# Tuning a nanobody against a DUF4406 protein

The target is a DUF4406 domain-containing protein from unclassified Caudoviricetes.

Target sequence: MIIYLAGKITGNPEYRKQFAAAKAELEAEGHIVLNPAELPEGMSPAAYMRICFAMIDTADELRVIRGWERSSGATLEVPYCIYIGKPVRNVYGQRVGVGVE

Starting nanobody, numbered sequentially along the chain: QVQLQESGGGLVQPGGSLRLSCAASGSLSGLYVMGWYRQTPGNQRELVATISRIGFRHYADSLKGRFTISRENAENTVYLQMNSLKPEDTAIYYCKYNSLGRDFQIYEYWGQGTQVTVSS

Modelled complex:
Amino acid sequence: MIIYLAGKITGNPEYRKQFAAAKAELEAEGHIVLNPAELPEGMSPAAYMRICFAMIDTADELRVIRGWERSSGATLEVPYCIYIGKPVRNVYGQRVGVGVE
Amino acid sequence: QVQLQESGGGLVQPGGSLRLSCAASGSLSGLYVMGWYRQTPGNQRELVATISRIGFRHYADSLKGRFTISRENAENTVYLQMNSLKPEDTAIYYCKYNSLGRDFQIYEYWGQGTQVTVSS
């Protein structure tokens, strides 16, 4: 599968390690990983979000990294996936959240 | 522009219940999420629960089962039902509205907070 990683980058000094570890585990399972932590530094927040939403649209599934709930970006990316019917799981493959009304 | 008005906080005995409300004014359209965060002195605001425009809900793992988030569509109001309250739930509870604009800017709005105190 193509998997997009969502998690907290801004204000998280450990983000490179967290995203790299999650990517490595998923690649070992044979997945292609779209990793926003590898994007170049220095773009505007809107530029990052535009690129990230294009990655999400391309991915088969979104996986959240622990602590994603503190990320303004990830907390929008998750319900976006739910709205378009794209699976959202944690890095262990377990579903995230509770149903749609 | 979105404005948030919180209510329902107060003093309650352990084991008690409270229902918090957050009314959002303004135009709520597009991709957005509303939720509750809480904060104790000297700590970061931590997630309690979120609910999306279409009703997708997420809870902090430690609070699942005791707290329920819900939404009243007609009034743009989000509720947090808090049951079996413990002294460790004492905090300022903040309503948050988070949206993605057509320009891909993230817009965040916070309420002013409502105090919940659980004490005998």

All structures and binding outcomes here are computed predictions, not measurements.

1. Problem: Should the N98G and F104G swaps be avoided? Solution: Yes, predicted binding drops sharply. In the starting design, our current lead, the binder's Asn98 hydrogen-bonds to target Thr75 and the Ser72 backbone and touches Leu76. Its CDR3 neighbor Phe104 rests against target Ala46, Met49, Arg50 and Phe53. Glycine removes both side chains, and the mutant has no reliable docked structure. Either loss could be responsible.

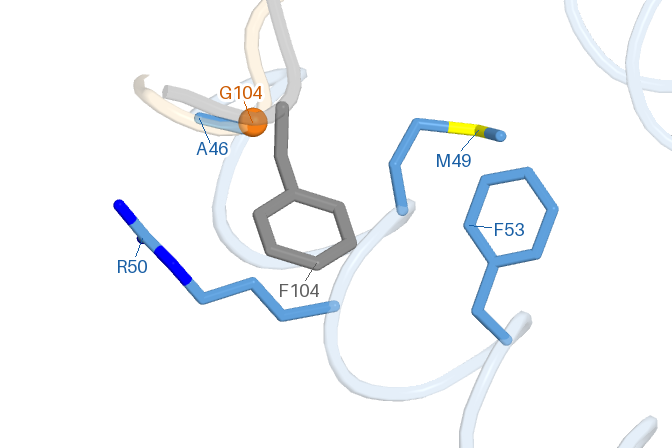
F104G beside target Ala46, Met49, Arg50 and Phe53, with the old side chain gray, the new residue orange and target residues blue. Each close-up shows one of several predicted models, with close polar atoms joined by dashes; the text counts only contacts that most of the models share.

2. Problem: Would the I54R, G55T mutant bind less well than the current lead? Solution: No, it is predicted to bind about as well. In CDR2, Ile54 contacts target Ile82, Tyr83 and Val100, while arginine keeps only Tyr83. Thr55 reaches Val100, which glycine merely grazed, and binder Tyr59 loses target Val98. These changes may cancel out. The lead stays.

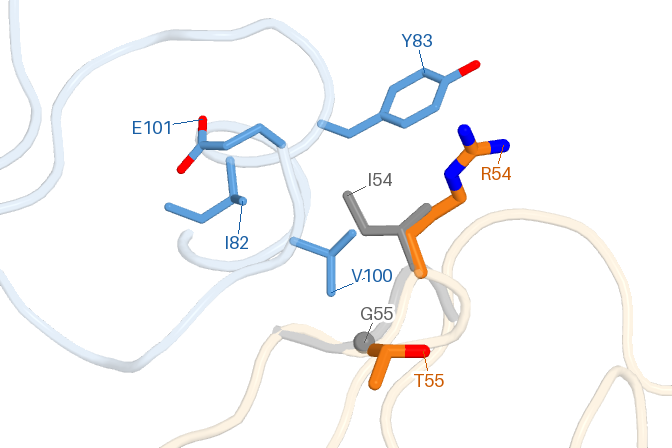
I54R and G55T near target Ile82, Tyr83, Val100 and Glu101.

3. Problem: How do H58M and F104V alter the interaction with the target? Solution: The predicted interaction is greatly diminished. His58 in CDR2 lies against target Trp68 and Glu69 and hydrogen-bonds to the latter. Methionine cannot replace that bond, and valine has much less reach than Phe104. The mutant cannot be placed with confidence, and the two effects cannot be separated.

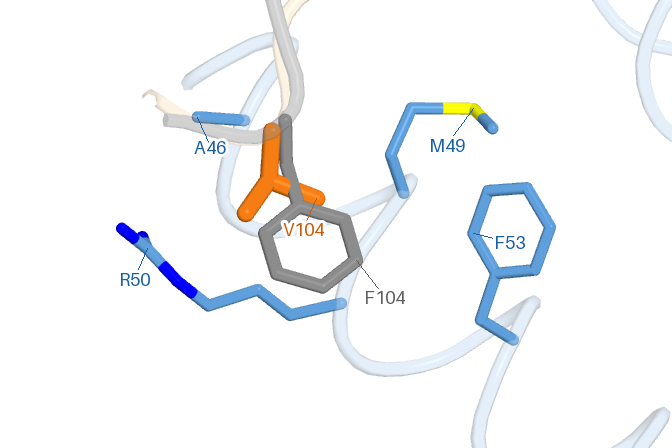
F104V with target Ala46, Met49, Arg50 and Phe53.

4. Problem: Should I51T with Y59H be avoided? Solution: Yes, modelled binding falls steeply. Neither isoleucine nor threonine at CDR2 position 51 keeps a steady hold on the target, and His59 gives up tyrosine's contact with target Val98. Binder Leu31, Ile54 and Phe56 lose target Tyr80, Val100 and Gly97 respectively, although Val33 and Phe56 gain Pro79. The swaps may disturb how the loop is supported.

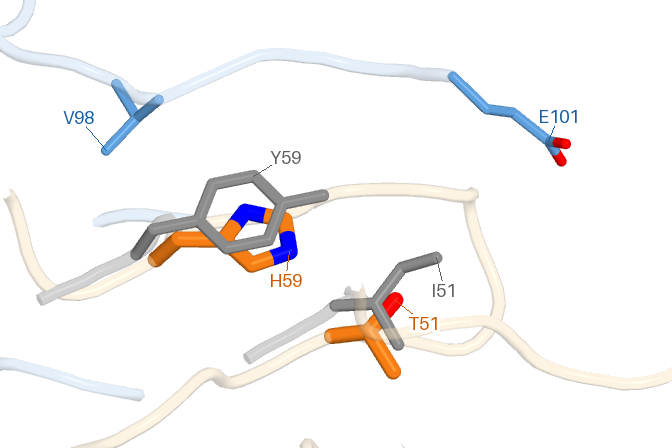
Y59H and I51T, shown with target Val98 and Glu101.

5. Problem: Would the I54N mutant bind less well than the current lead? Solution: No, about as well, by prediction. The polar asparagine only brushes target Ile82, Tyr83 and Val100, where isoleucine sat snugly. That suggests this hydrophobic contact contributes little. With nothing gained, Ile54 stays.

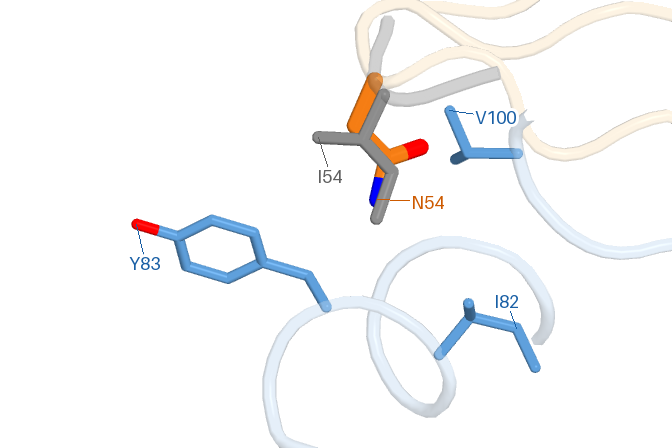
I54N next to target Ile82, Tyr83 and Val100.

6. Problem: How do F104W and E108T change the interaction? Solution: They leave the predicted interaction essentially unaltered. Trp104 covers target Ala46, Met49, Arg50 and Phe53 just as phenylalanine does, so this patch seems to have room for a larger ring. Further along CDR3, Thr108 loses glutamate's hydrogen bond to target Ser72, with no evident cost to the pair. Neither swap is kept.

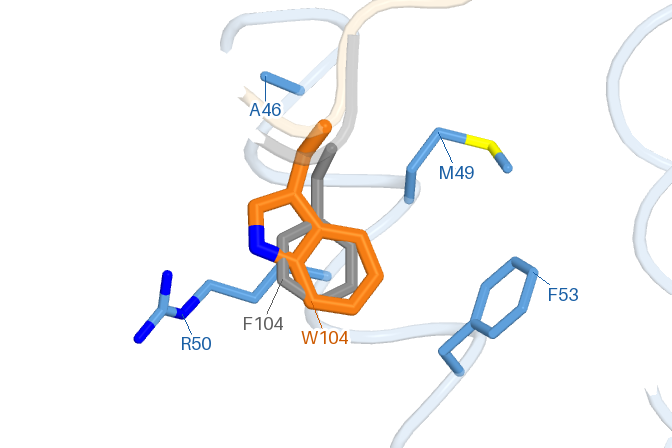
F104W against target Ala46, Met49, Arg50 and Phe53.

7. Problem: Should I54Y be avoided? Solution: In this lead, yes: predicted binding drops. Tyrosine keeps target Tyr83 but lets go of Ile82 and Val100, while binder Val33 picks up Pro79. Arginine and asparagine gave up similar contacts without a net penalty, so the contacts alone do not explain the decline.

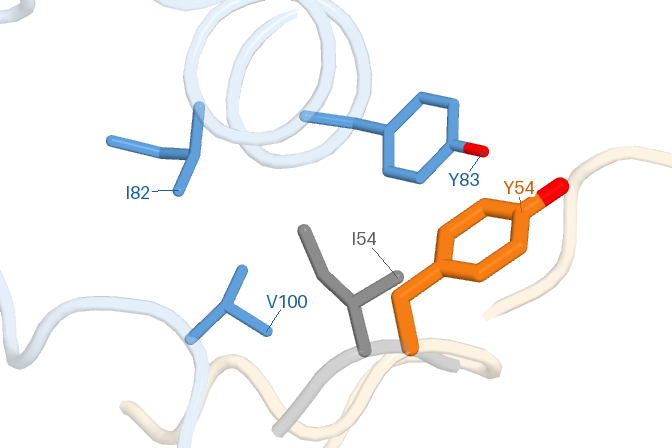
I54Y near target Ile82, Tyr83 and Val100.

8. Problem: Would the F56D, N98K mutant bind less well than the current lead? Solution: Yes, far less well in the model, which finds no dependable binding arrangement. Phe56 in CDR2 normally nestles among target Val78, Ile82, Gly97 and Val98, while Asn98 sits by target Leu76. Both swaps bring charge to largely nonpolar surroundings, where shedding water is probably costly.

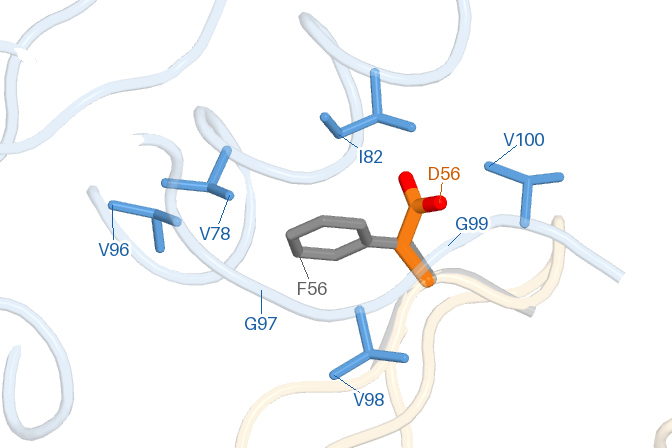
F56D laid onto the earlier design's pose, with target Val78, Ile82 and Val96 through Val100.

9. Problem: What do I51L and F104Y do to the interaction? Solution: The computed interaction is about the same. Leu51, like isoleucine, makes no lasting target contact, and binder Val33 gains target Pro79. Tyr104 preserves the contacts with target Ala46, Met49, Arg50 and Phe53, again suggesting that different aromatic rings can serve here. The lead is unchanged.

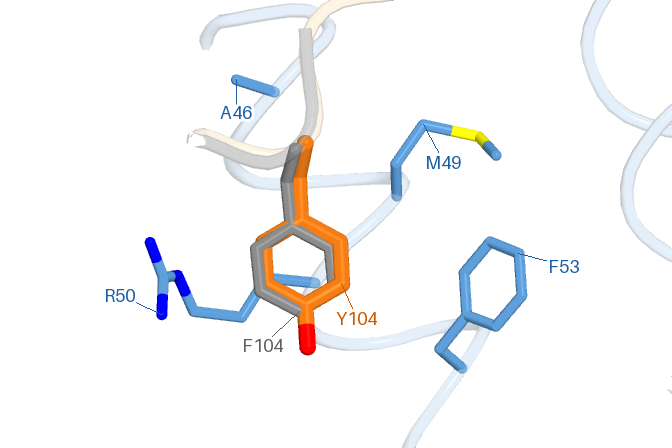
F104Y against target Ala46, Met49, Arg50 and Phe53.

10. Problem: Should F56I with R57V be avoided? Solution: Yes, predicted binding falls heavily, and no convincing complex emerges. The binder's Arg57 lies along target Val98, and their backbones share a hydrogen bond. Valine could make that bond in principle, but two beta-branched residues may reshape CDR2, and isoleucine may not fill the space left by Phe56's ring.

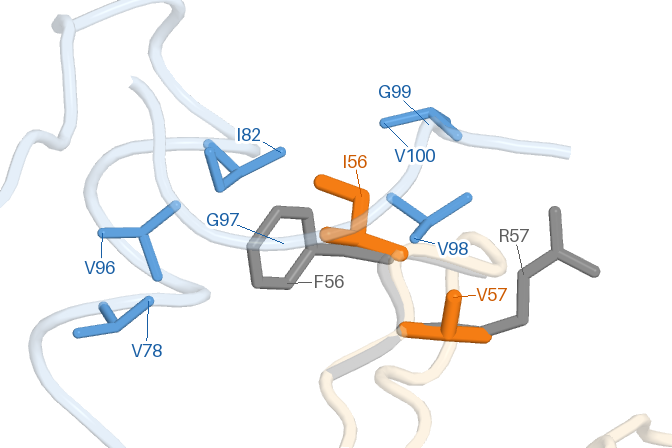
F56I and R57V laid onto the earlier design's pose, with target Val78, Ile82 and Val96 through Val100.

11. Problem: Would the F104D mutant bind less well than the current lead? Solution: Yes, it is predicted to bind much less well. Aspartate keeps target Ala46 and forms a salt bridge with Arg50, but loses Met49 and Phe53. Binder Leu31 also loses Phe53, and Gln105 loses Ala46. This single swap suggests that a charge pair cannot make up for the ring's broad nonpolar coverage.

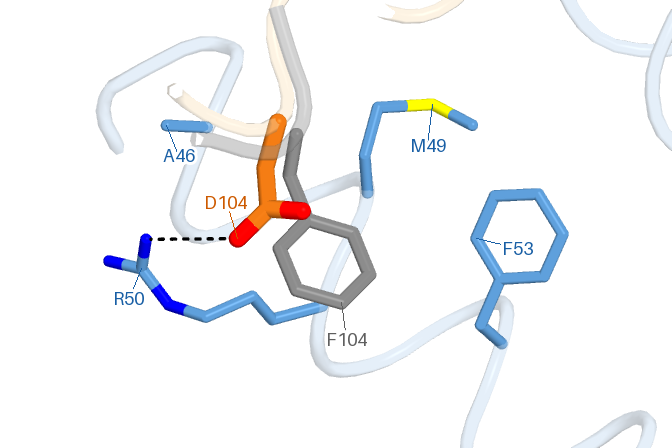
F104D with target Ala46, Met49, Arg50 and Phe53.

12. Problem: How does I106V alter the interaction? Solution: It makes little predicted difference. Valine is one carbon shorter, yet this CDR3 residue still meets target Met49, Ser72 and Leu76, and binder Arg57 adds a contact with target Glu101. A compact, branched side chain seems sufficient. The lead keeps Ile106.

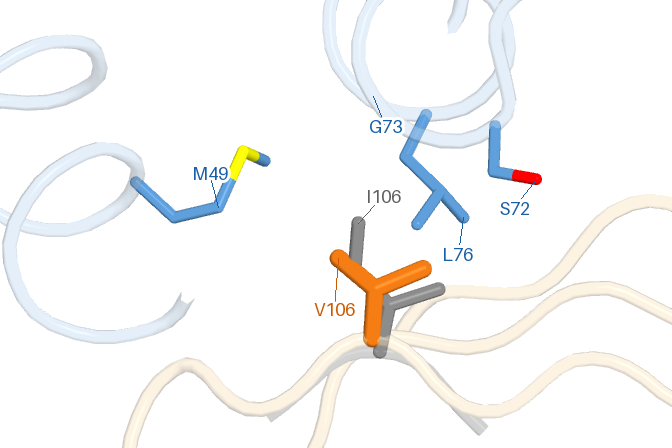
I106V among target Met49, Ser72, Gly73 and Leu76.

13. Problem: Should S52W with L100Y be avoided? Solution: Yes, expected binding is far weaker, with no trustworthy pose. In the lead, Ser52 in CDR2 just skims target Pro79, and Leu100 in CDR3 leans on target Phe53. Both replacements are bulkier, so crowding is plausible, though it could arise at either site.

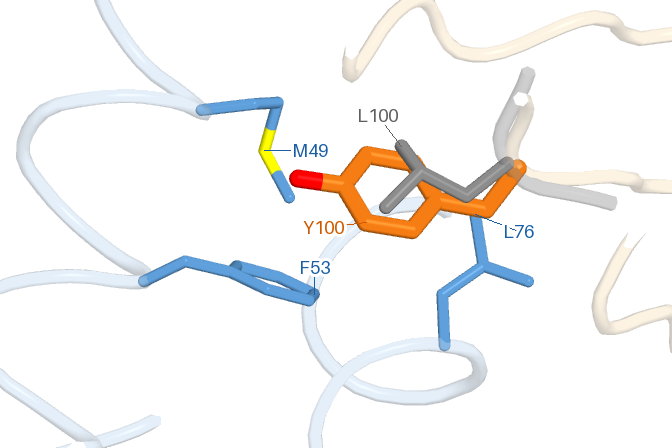
L100Y near target Met49, Phe53 and Leu76.

14. Problem: Would the I106Y mutant bind less well than the current lead? Solution: Yes, far less well, according to the prediction. This swap alone leaves the binder without a well-defined position on the target. The space between target Met49, Ser72 and Leu76 accepts isoleucine or valine, but is probably too tight for tyrosine's long, rigid ring.

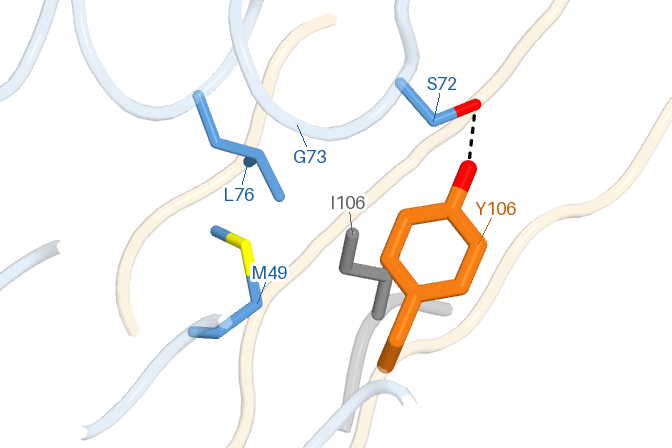
I106Y with target Met49, Ser72, Gly73 and Leu76.

15. Problem: How do G55K and I106G affect the interaction? Solution: The modelled interaction is severely diminished, and the docking is uncertain. Lysine adds a long, charged chain where Gly55 lightly touched the target loop from Val98 to Glu101. Gly106 removes the side chain that reached target Met49, Ser72 and Leu76. An empty space there is a plausible cause, but the lysine may contribute too.

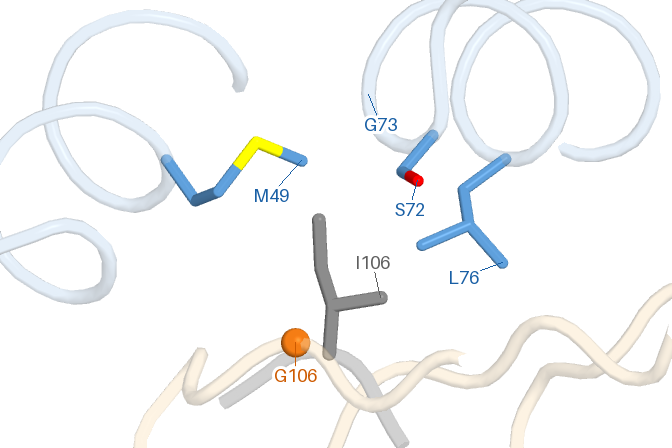
I106G beside target Met49, Ser72, Gly73 and Leu76.

16. Problem: Should N98I be avoided? Solution: No, it boosts predicted binding. Isoleucine gives up asparagine's hydrogen bonds to target Ser72 and Thr75 and instead presses against Thr75 and Leu76. Binder Leu100 also gains Leu76, while framework Tyr37 loses its hydrogen bond to the target's Glu69 backbone. A fuller hydrophobic cluster around Leu76 apparently outweighs the lost bonds. This mutant becomes the current lead.

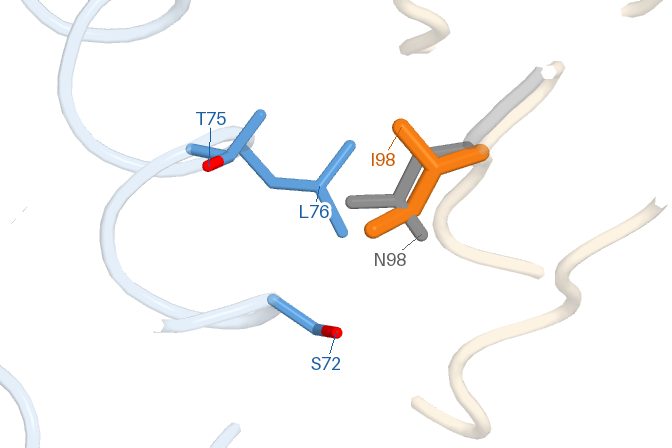
N98I against target Ser72, Thr75 and Leu76.

17. Problem: Would the I54V, G55S mutant bind less well than the current lead? Solution: Yes, predicted binding is weaker. In this lead Ile54 touches target Tyr83 and Val100, and valine retains only Tyr83. Ser55 grazes target Val98, where glycine also grazed Gly99 and Val100. Earlier mutants tolerated looser contact at position 54, so these small losses are an incomplete explanation. Both swaps are dropped.

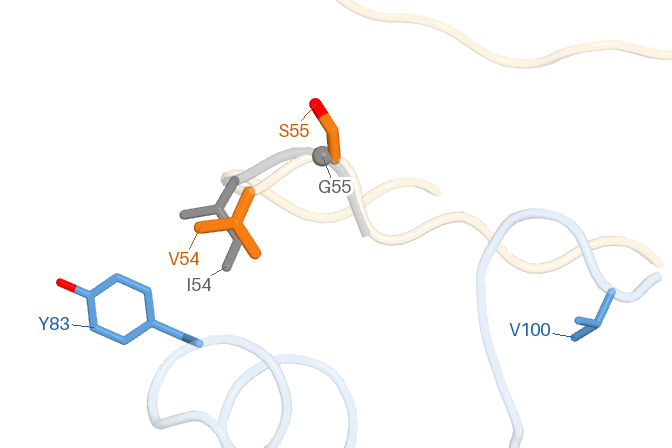
I54V and G55S near target Tyr83 and Val100.

18. Problem: How do S99G and Q105N change the interaction? Solution: The predicted interaction is enhanced. Gly99, like serine, makes only glancing contact with target Leu76, and the shorter Asn105 eases away from Ala46, which glutamine rested against. The contacts do not account for the gain, though CDR3 may settle into a more favorable shape. Both swaps join N98I in the current lead.

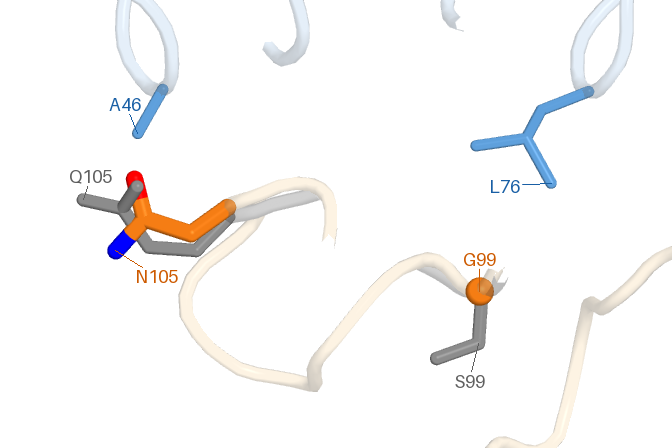
Q105N and S99G with target Ala46 and Leu76.

19. Problem: Should I54Y with H58Y be avoided? Solution: No, predicted binding improves, and both swaps are kept. Tyr58 loses histidine's hydrogen bond to target Glu69 but still lies against Trp68 and Glu69 and extends to Val96. Tyr54 keeps target Tyr83 while releasing Ile82 and Val100, and binder Phe56 gains Pro79. Since I54Y alone hurt an earlier lead, Tyr58's wider reach is an appealing explanation, but H58Y is never tested alone and the background has changed.

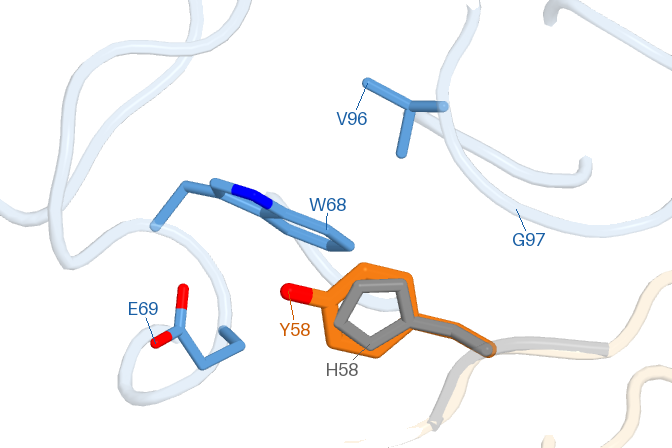
H58Y beside target Trp68, Glu69, Val96 and Gly97.

This last mutant is the best design overall, carrying I54Y, H58Y, N98I, S99G and Q105N. It is predicted to bind far better than the starting nanobody, with a confidently modelled interface.

Final sequence: QVQLQESGGGLVQPGGSLRLSCAASGSLSGLYVMGWYRQTPGNQRELVATISRYGFRYYADSLKGRFTISRENAENTVYLQMNSLKPEDTAIYYCKYIGLGRDFNIYEYWGQGTQVTVSS

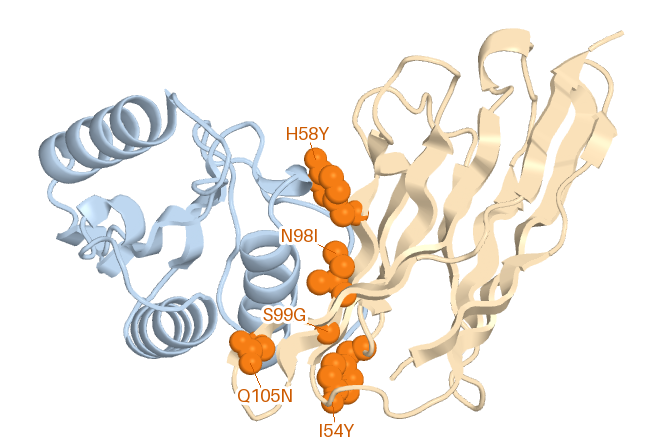
The final complex, with the target pale blue, the binder pale orange and side chains that differ from the start as orange spheres.

What does this target want? The predictions favor well-fitted nonpolar coverage of its helices. In CDR3, that means an aromatic ring at binder position 104, over target Met49 and Phe53, and isoleucine or valine at 106. They also favor isoleucine over asparagine at 98, joining binder Leu31 and Leu100 around target Leu76. Gly99 and Asn105 are favored as a pair.

In CDR2, the favored arrangement keeps Phe56 among target Val78, Pro79, Ile82 and the Val96 to Val98 loop, with Arg57's backbone bonded to target Val98. The evidence for these two comes only from double swaps. Tyr58 spans target Trp68, Glu69 and Val96, and is favored together with Tyr54, a position whose preferences seem to depend on context.

The predictions argue most directly against aspartate at 104 and tyrosine at 106. Paired swaps also caution against very small residues at those sites, charge at 56 or 98, added bulk at 52 or 100, and combining I51T with Y59H. Throughout, they tend to reward a close hydrophobic fit over an individual side-chain hydrogen bond or salt bridge.